# Nanobody variants against a ureidoglycine aminohydrolase cupin protein

The target was an (S)-ureidoglycine aminohydrolase cupin domain-containing protein from Betaproteobacteria.

Target sequence: MGIRIIKQSEDLQGLEAQGPVGRPLGEPVAQMCGVDVALAGAGSNDCGIWECTPGRFRRQIDNAEVMHILSGACTFTPEGGEPLQIAAGDTLFFPSHTVGVWEISETLRKVYVVFALR

Starting nanobody, numbered sequentially along the chain: EVQLVESGGGLVKPGGSLRLSCAASGFAVSDYVMAWFRQAPGKEREFVSAIRDTGTIFYARSVKGRFTISRDNAKNSLYLQMNSLRAEDTAVYYCAATPSENWGLRKTDFAYWGQGTLVTVSS

This is the structural model for those sequences.
């Protein structure tokens, strides 16, 4: 049986460090950690847990992504758009090729699913 | 047009070594995050190693100490030196690249991919 269960995902410990964000915009420099959950047949799709410490950074997300925020708070400002306020409990539906600036104010943890759109 | 072309795969005995190469065109390897992923038969593609535009290097735990990633900016190429090879290292190895804005260890964080080169570790 290939079912994976992460109990109490908000409280999961031991996430693998992934280092600083790619394009920090000043200090503090946000640091990432997470775990990918391997599912048979996932192909070019991903799912897992991601966490990021406070900081402001530019990020590009090429595939569509659904994110459910388990804890923390941030602002995401899409390129050419208005700031979006995001907090624990929110679910985000990002189209492919989203580019913008994240500003993490409280360490943010999310469950994510990344998938390709036609 | 961005292209990544891997080479250097082949058949090697356990304990042996191989060096994989990835020739890049359409961008400078020094400006991108460069990585190796691999896909064993019947398994999902998994992260192996990355070198960031800043020079910071990451390894998956299963390869740390045995594999060495490097790049040559003059030749616009990425390399993976694989030592102490084991049967479980048998896989198609993929070169991948992504702008720093995309950076993460997830395969979906990488924008560009090569076609892969097969490494077989067998007696």
């Amino acid at each position: 049986m290939g079912i994976r269960i992460i109990k109490q995902s908000e409280d999961l410990q031991g996430l693998e460090a992934q280092g600083p964000v790619g394009r920090p915009l000043g200090e503090p420099v946000a640091q990432m950690c997470g775990v990918d959950v391997a599912l048979a047949g996932a192909g070019s799709n991903d799912c897992g847990i991601w966490e990021c410490t406070p900081g402001r950074f530019r990020r590009q997300i090429d595939n569509a992504e659904v994110m459910h925020i388990l804890s923390g708070a941030c602002t995401f400002t899409p390129e050419g758009g208005e700031p979006l306020q995001i907090a624990a409990g929110d679910t985000l539906f990002f189209p492919s090729h989203t580019v913008g600036v994240w500003e993490i104010s409280e360490t943010l943890r999310k469950v994510y699913v990344v998938f390709a759109l036609r | 047009e961005v292209q990544l072309v891997e080479s250097g795969g082949g058949l090697v005995k356990p304990g042996g070594s191989l060096r994989l190469s990835c020739a890049a065109s359409g961008f400078a390897v020094s400006d991108y995050v460069m990585a190796w992923f691999r896909q064993a038969p019947g398994k999902e593609r998994e992260f192996v190693s990355a070198i960031r535009d800043t020079g910071t290097i990451f390894y998956a735990r299963s390869v740390k100490g045995r594999f060495t990633i490097s790049r040559d900016n003059a030749k616009n190429s990425l390399y993976l030196q694989m030592n102490s090879l084991r049967a479980e290292d048998t896989a198609v190895y993929y070169c991948a690249a992504t702008p720093s804005e995309n950076w993460g260890l997830r395969k979906t964080d990488f924008a560009y991919w090569g076609q892969g080169t097969l490494v077989t570790v067998s007696s």

All structures and binding effects here are model predictions, and experiments might show something different.

## CDR2 and CDR3

The first mutant combined D53S in CDR2 with E101R and N102R in CDR3, and it was predicted to bind more weakly than the starting nanobody, our initial template. Originally, E101 formed a salt bridge with target R23, N102 hydrogen-bonded to target D62, and D53 only grazed R23. The mutant could not be placed reliably on the target. An arginine facing R23 may have been repelled, but the three effects could not be separated.

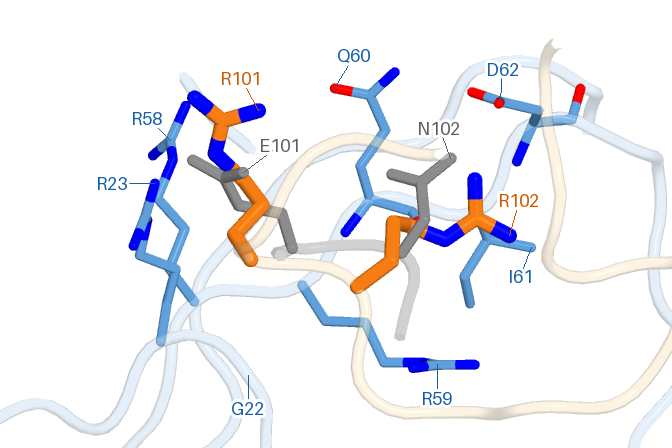
E101R and N102R overlaid on the template's pose near target R23, Q60 and D62, with old side chains gray, new ones orange and target residues blue. In every panel, a dashed line is a polar contact in that particular model; only those that persist from model to model count as bonds in the text.

R52L alone, in CDR2, reduced predicted binding. The arginine had hydrogen-bonded to the backbone of target P20, which a leucine side chain cannot do. That loss may explain why the mutant had no well-defined binding position.

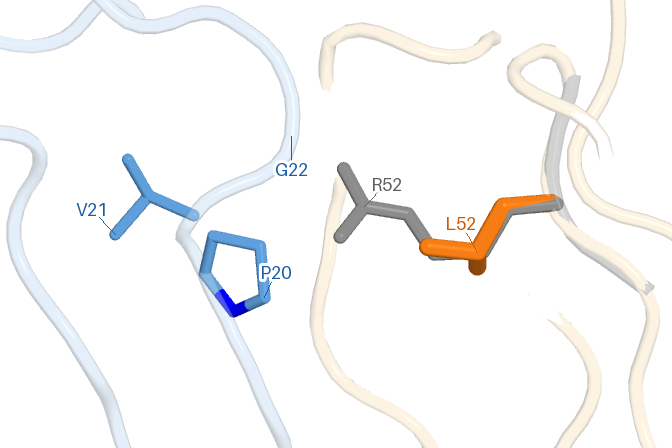
R52L overlaid on the template's pose, beside target P20, V21 and G22.

With R52V and F58L in CDR2 and R106N in CDR3, computed binding went down. Besides removing the arginine that bonded to target P20, this replaced a ring lying against target Q18 and G19 and took away the charge paired with target E65. The new arrangement was uncertain, and any of these changes could have contributed.

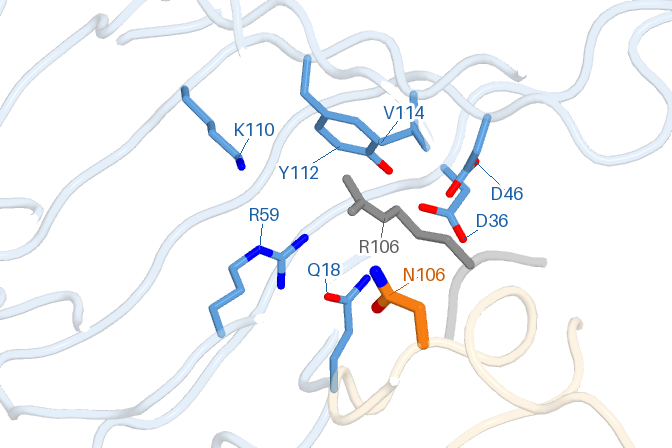
R106N among target D46, R59, K110 and Y112.

The CDR3 mutant N102S was predicted to bind more weakly. Asparagine had rested against target Q60 while hydrogen-bonding to target D62. Serine is polar too but may have been too short to do both, although there was no dependable structure in which to check.

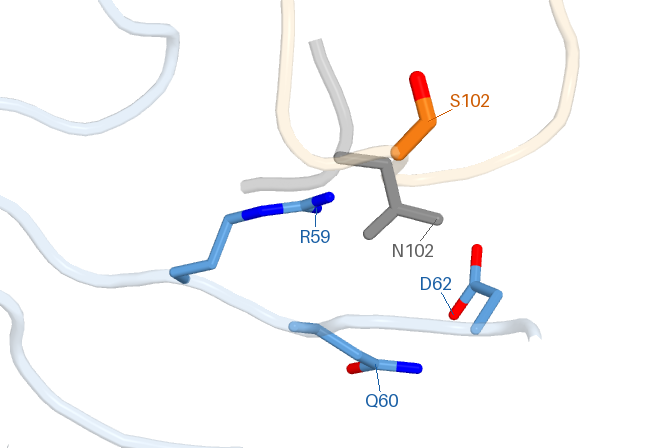
N102S beside target R59, Q60 and D62.

Combining R52L in CDR2 with S100A and L105A in CDR3 greatly improved predicted binding, and this mutant became the template. L52 gave up the hydrogen bond to target P20, while A100 and A105 still lay against target G22 and Q18, respectively. Farther away, framework R61 gained hydrogen bonds to target G14 and E16, framework E44 shifted its contacts toward target A38, and binder W103 lost a backbone hydrogen bond to target R59. The smaller side chains may have let the whole nanobody settle differently. Since R52L alone had been unfavorable, the gain presumably depended on one or both alanines.

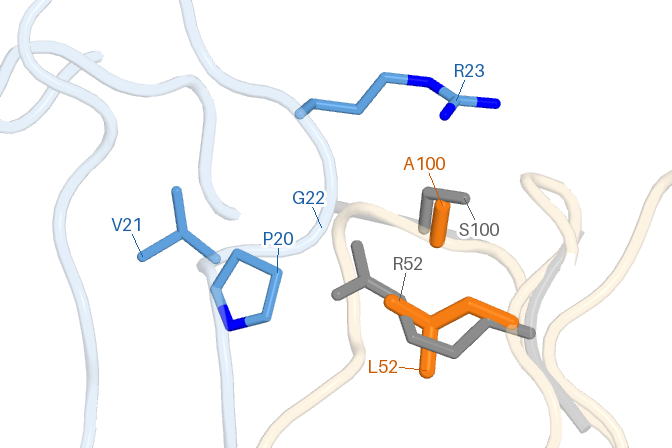
S100A and R52L along target P20, V21, G22 and R23.

## The later part of CDR3

A111R, near the end of CDR3, raised computed binding and was carried forward. Alanine had made no persistent contact, whereas arginine reached target D62 and formed a salt bridge. Binder W103 also recovered its backbone bond to target R59. A long, positive side chain seemed well suited to an acidic partner that alanine could not reach.

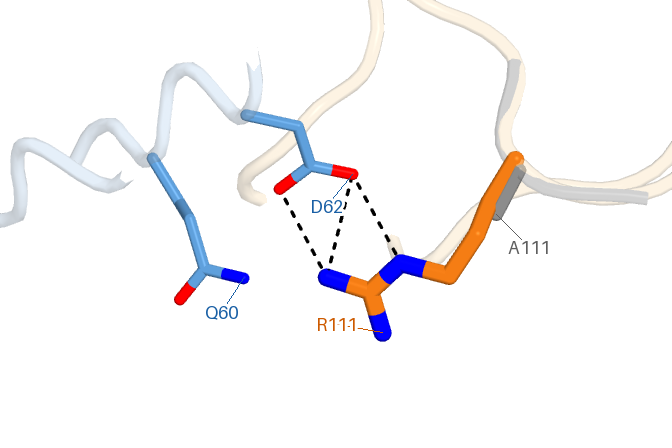
A111R with target Q60 and D62.

Restoring leucine in the middle of CDR3, A105L, sharply reduced predicted binding. Alanine had fitted against target Q18, but with leucine the complex could no longer be modelled with confidence. This isolated one of the three earlier mutations and showed that alanine mattered here in this template, probably because there was little room beside Q18.

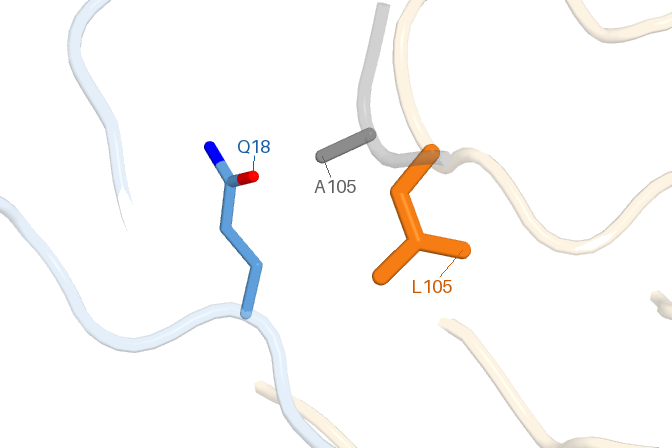
A105L overlaid on the template's pose, next to target Q18.

At the neighboring position, R106L lowered computed binding. Arginine had formed a salt bridge with target E65 and leaned on target Y112, despite lying near the target's positive R59 and K110. Leucine kept the Y112 contact but lost the bridge and sat against target D36 and D46. Relief from like charges apparently did not repay trading an ion pair for a hydrocarbon among carboxylates.

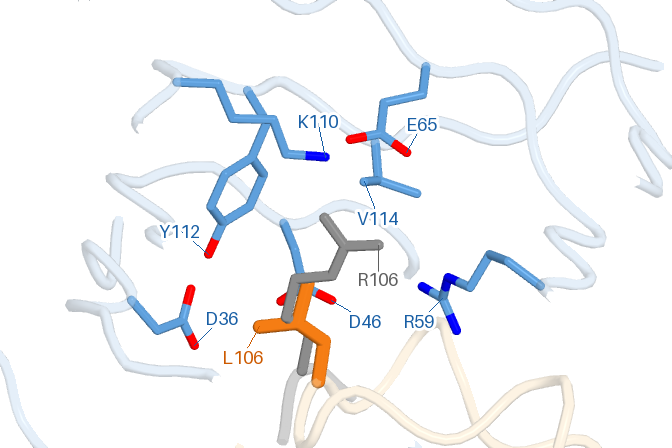
R106L surrounded by target D36, D46, R59, E65, K110 and Y112.

## The end of CDR2 and the base of CDR3

Y59N in CDR2 left predicted binding essentially unchanged, and the template kept its tyrosine. Both side chains only brushed target E16, so there was little to lose or gain.

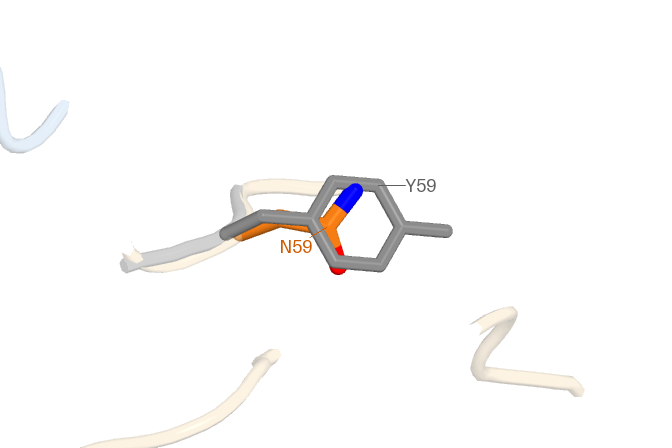
Y59N, with no target residue near enough to be drawn.

The CDR3 mutant R111Y was predicted to bind more weakly. Tyrosine hydrogen-bonded to target Q60 and D62, but the salt bridge was gone. Binder W103 and K107 also lost backbone hydrogen bonds to target R59 and D46, respectively, although binder E101 gained one to R59. Neutral hydrogen bonds appeared to be an incomplete substitute for a positive charge facing D62.

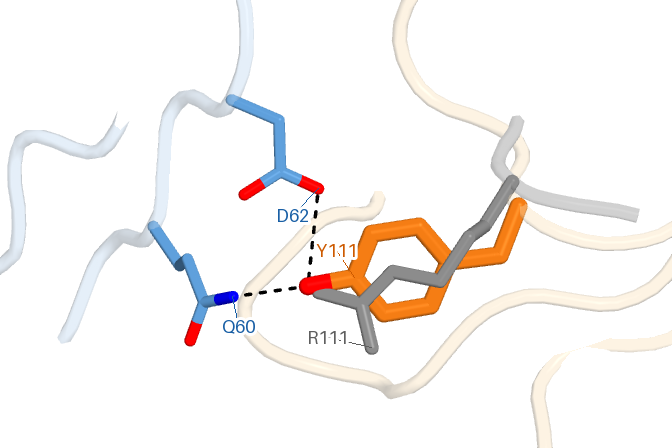
R111Y beside target Q60 and D62.

Computed binding went up with F58T in CDR2, which joined the template. Phenylalanine had spread across target Q18, G19 and P20. Threonine covered less surface, but it stayed against Q18 and hydrogen-bonded to its backbone. In CDR3, E101 gained a backbone bond to target R59 and W103 came against target V21. The exposed backbone of this target strand may suit a small hydroxyl side chain better than a ring.

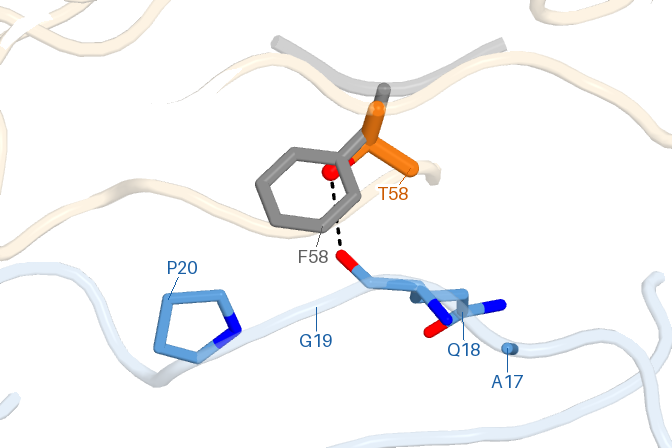
F58T along target A17, Q18, G19 and P20.

## The front of CDR3 and the CDR2 rim

Three CDR3 mutations together, A100S, E101Y and R111K, reduced predicted binding. S100 added a hydrogen bond to target R23, and K111 preserved the salt bridge with target D62. Y101 stayed against target Q60 but lost the contacts with target R23 and R59, while binder N102 and W103 lost contacts with Q60 and R59, respectively. The bulky tyrosine may have disturbed this stretch of the loop, but none of these mutations was tested alone in this template.

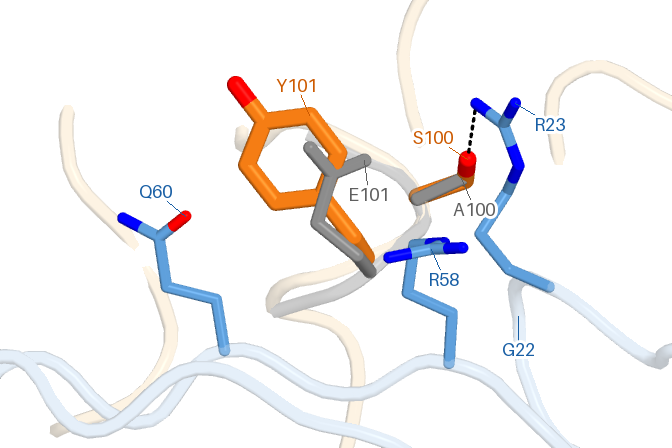
E101Y and A100S near target G22, R23, R58 and Q60.

Predicted binding was about the same with E101Q in CDR3, which was not retained. Glutamine stayed against target R23 and Q60 and kept the main-chain pairing with Q60. It lost the backbone bond to target R59 but added hydrogen bonds to target R58 and Q60. The negative charge therefore seemed dispensable in this template.

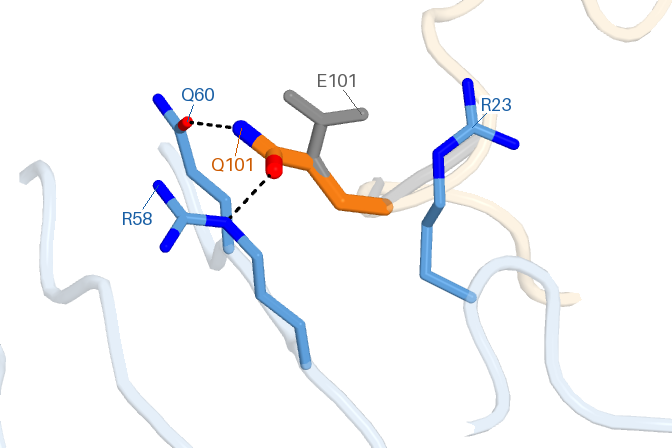
E101Q with target R23, R58 and Q60.

T56F in CDR2 made no appreciable difference to computed binding, so threonine stayed. The ring extended the contact from target P20 to G19, but binder T58 lost its hydrogen bond to the backbone of target Q18. The two effects may have cancelled.

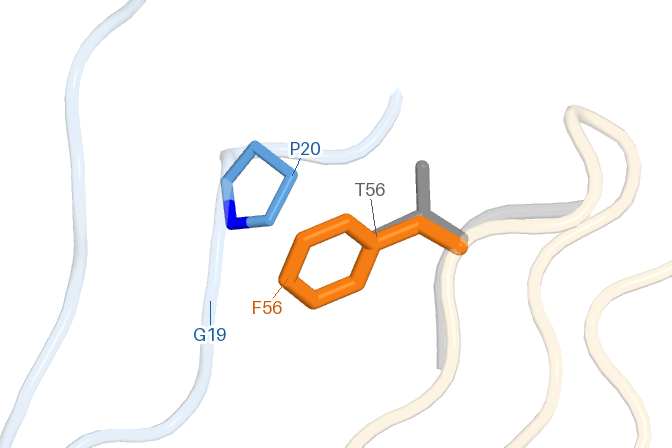
T56F beside target G19 and P20.

Shortening the CDR3 acid with E101D left predicted binding about level, and the template was kept. Like glutamine, aspartate lost the backbone bond to target R59 while preserving the contacts with target R23 and Q60. That suggested some freedom in side-chain length as well as charge.

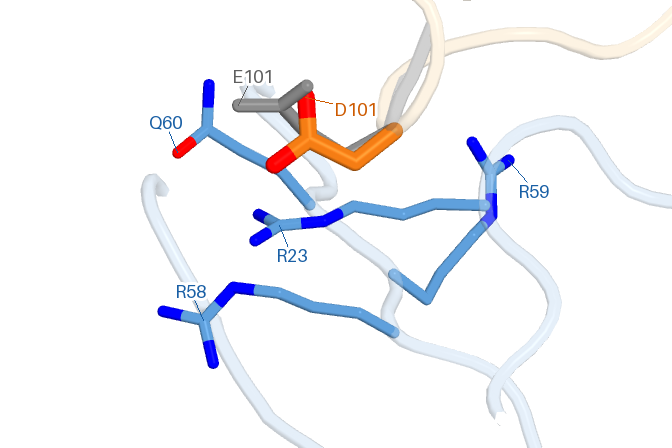
E101D among target R23, R58, R59 and Q60.

The CDR2 mutant Y59I was predicted to bind about as tightly as the template and was not adopted. Isoleucine, like tyrosine and asparagine, only skimmed target E16, as expected for a position at the edge of the interface.

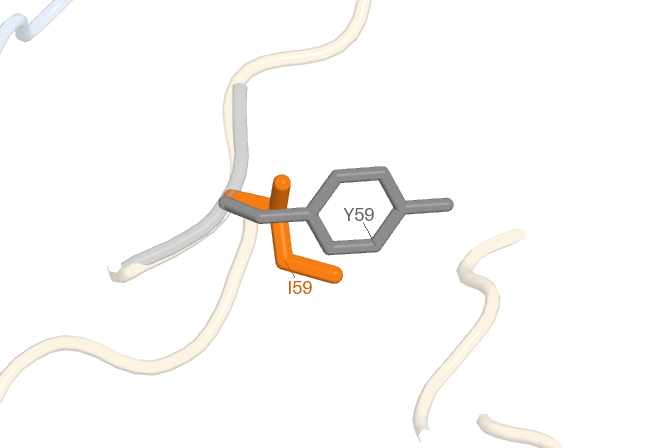
Y59I, with no target residue close enough to show.

## The interface as a whole

The best design overall carried R52L, F58T, S100A, L105A and A111R. It was predicted to bind far more tightly than the starting nanobody, and its interface was modelled with confidence.

Final nanobody: EVQLVESGGGLVKPGGSLRLSCAASGFAVSDYVMAWFRQAPGKEREFVSAILDTGTITYARSVKGRFTISRDNAKNSLYLQMNSLRAEDTAVYYCAATPAENWGARKTDFRYWGQGTLVTVSS

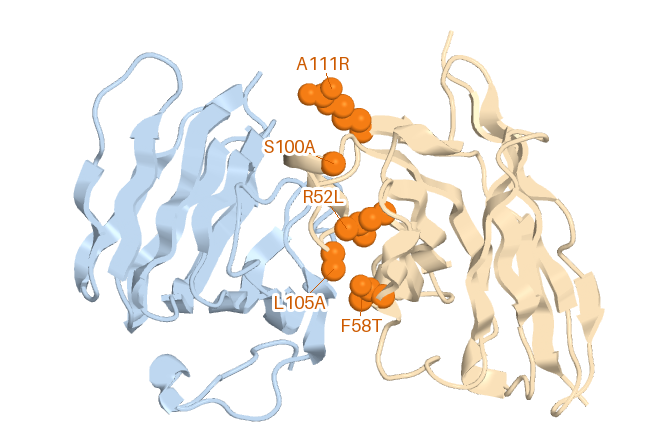
The final complex, with the target pale blue, the nanobody pale orange and side chains that differ from the start as orange spheres.

Against this target, the predictions favored a CDR3 that matched the charges opposite it. Binder positions 106 and 111 did best as arginines, paired with target E65 and D62, and asparagine was preferred to serine at 102, also facing D62. Binder K107 and T108 held target D46, D109 paired with target R59, and W103 lay against target V21, G22 and M32. Framework E44 and R61 added hydrogen bonds to the target backbone. These last six binder positions were never mutated, so their importance was inferred from the structure alone.

Along the target stretch from Q18 to G22, the predictions favored small binder side chains: above all alanine at 105, and a hydrogen-bonding threonine at 58. L52 and A100 belonged to the best combination, but neither was shown to help alone. Binder positions 56 and 59 tolerated the replacements tried, and 101 accepted glutamate, glutamine or aspartate. The predictions argued against leucine at 105, against removing the positive charge at 106 or 111 and, less certainly, against side chains as large as arginine or tyrosine at 101.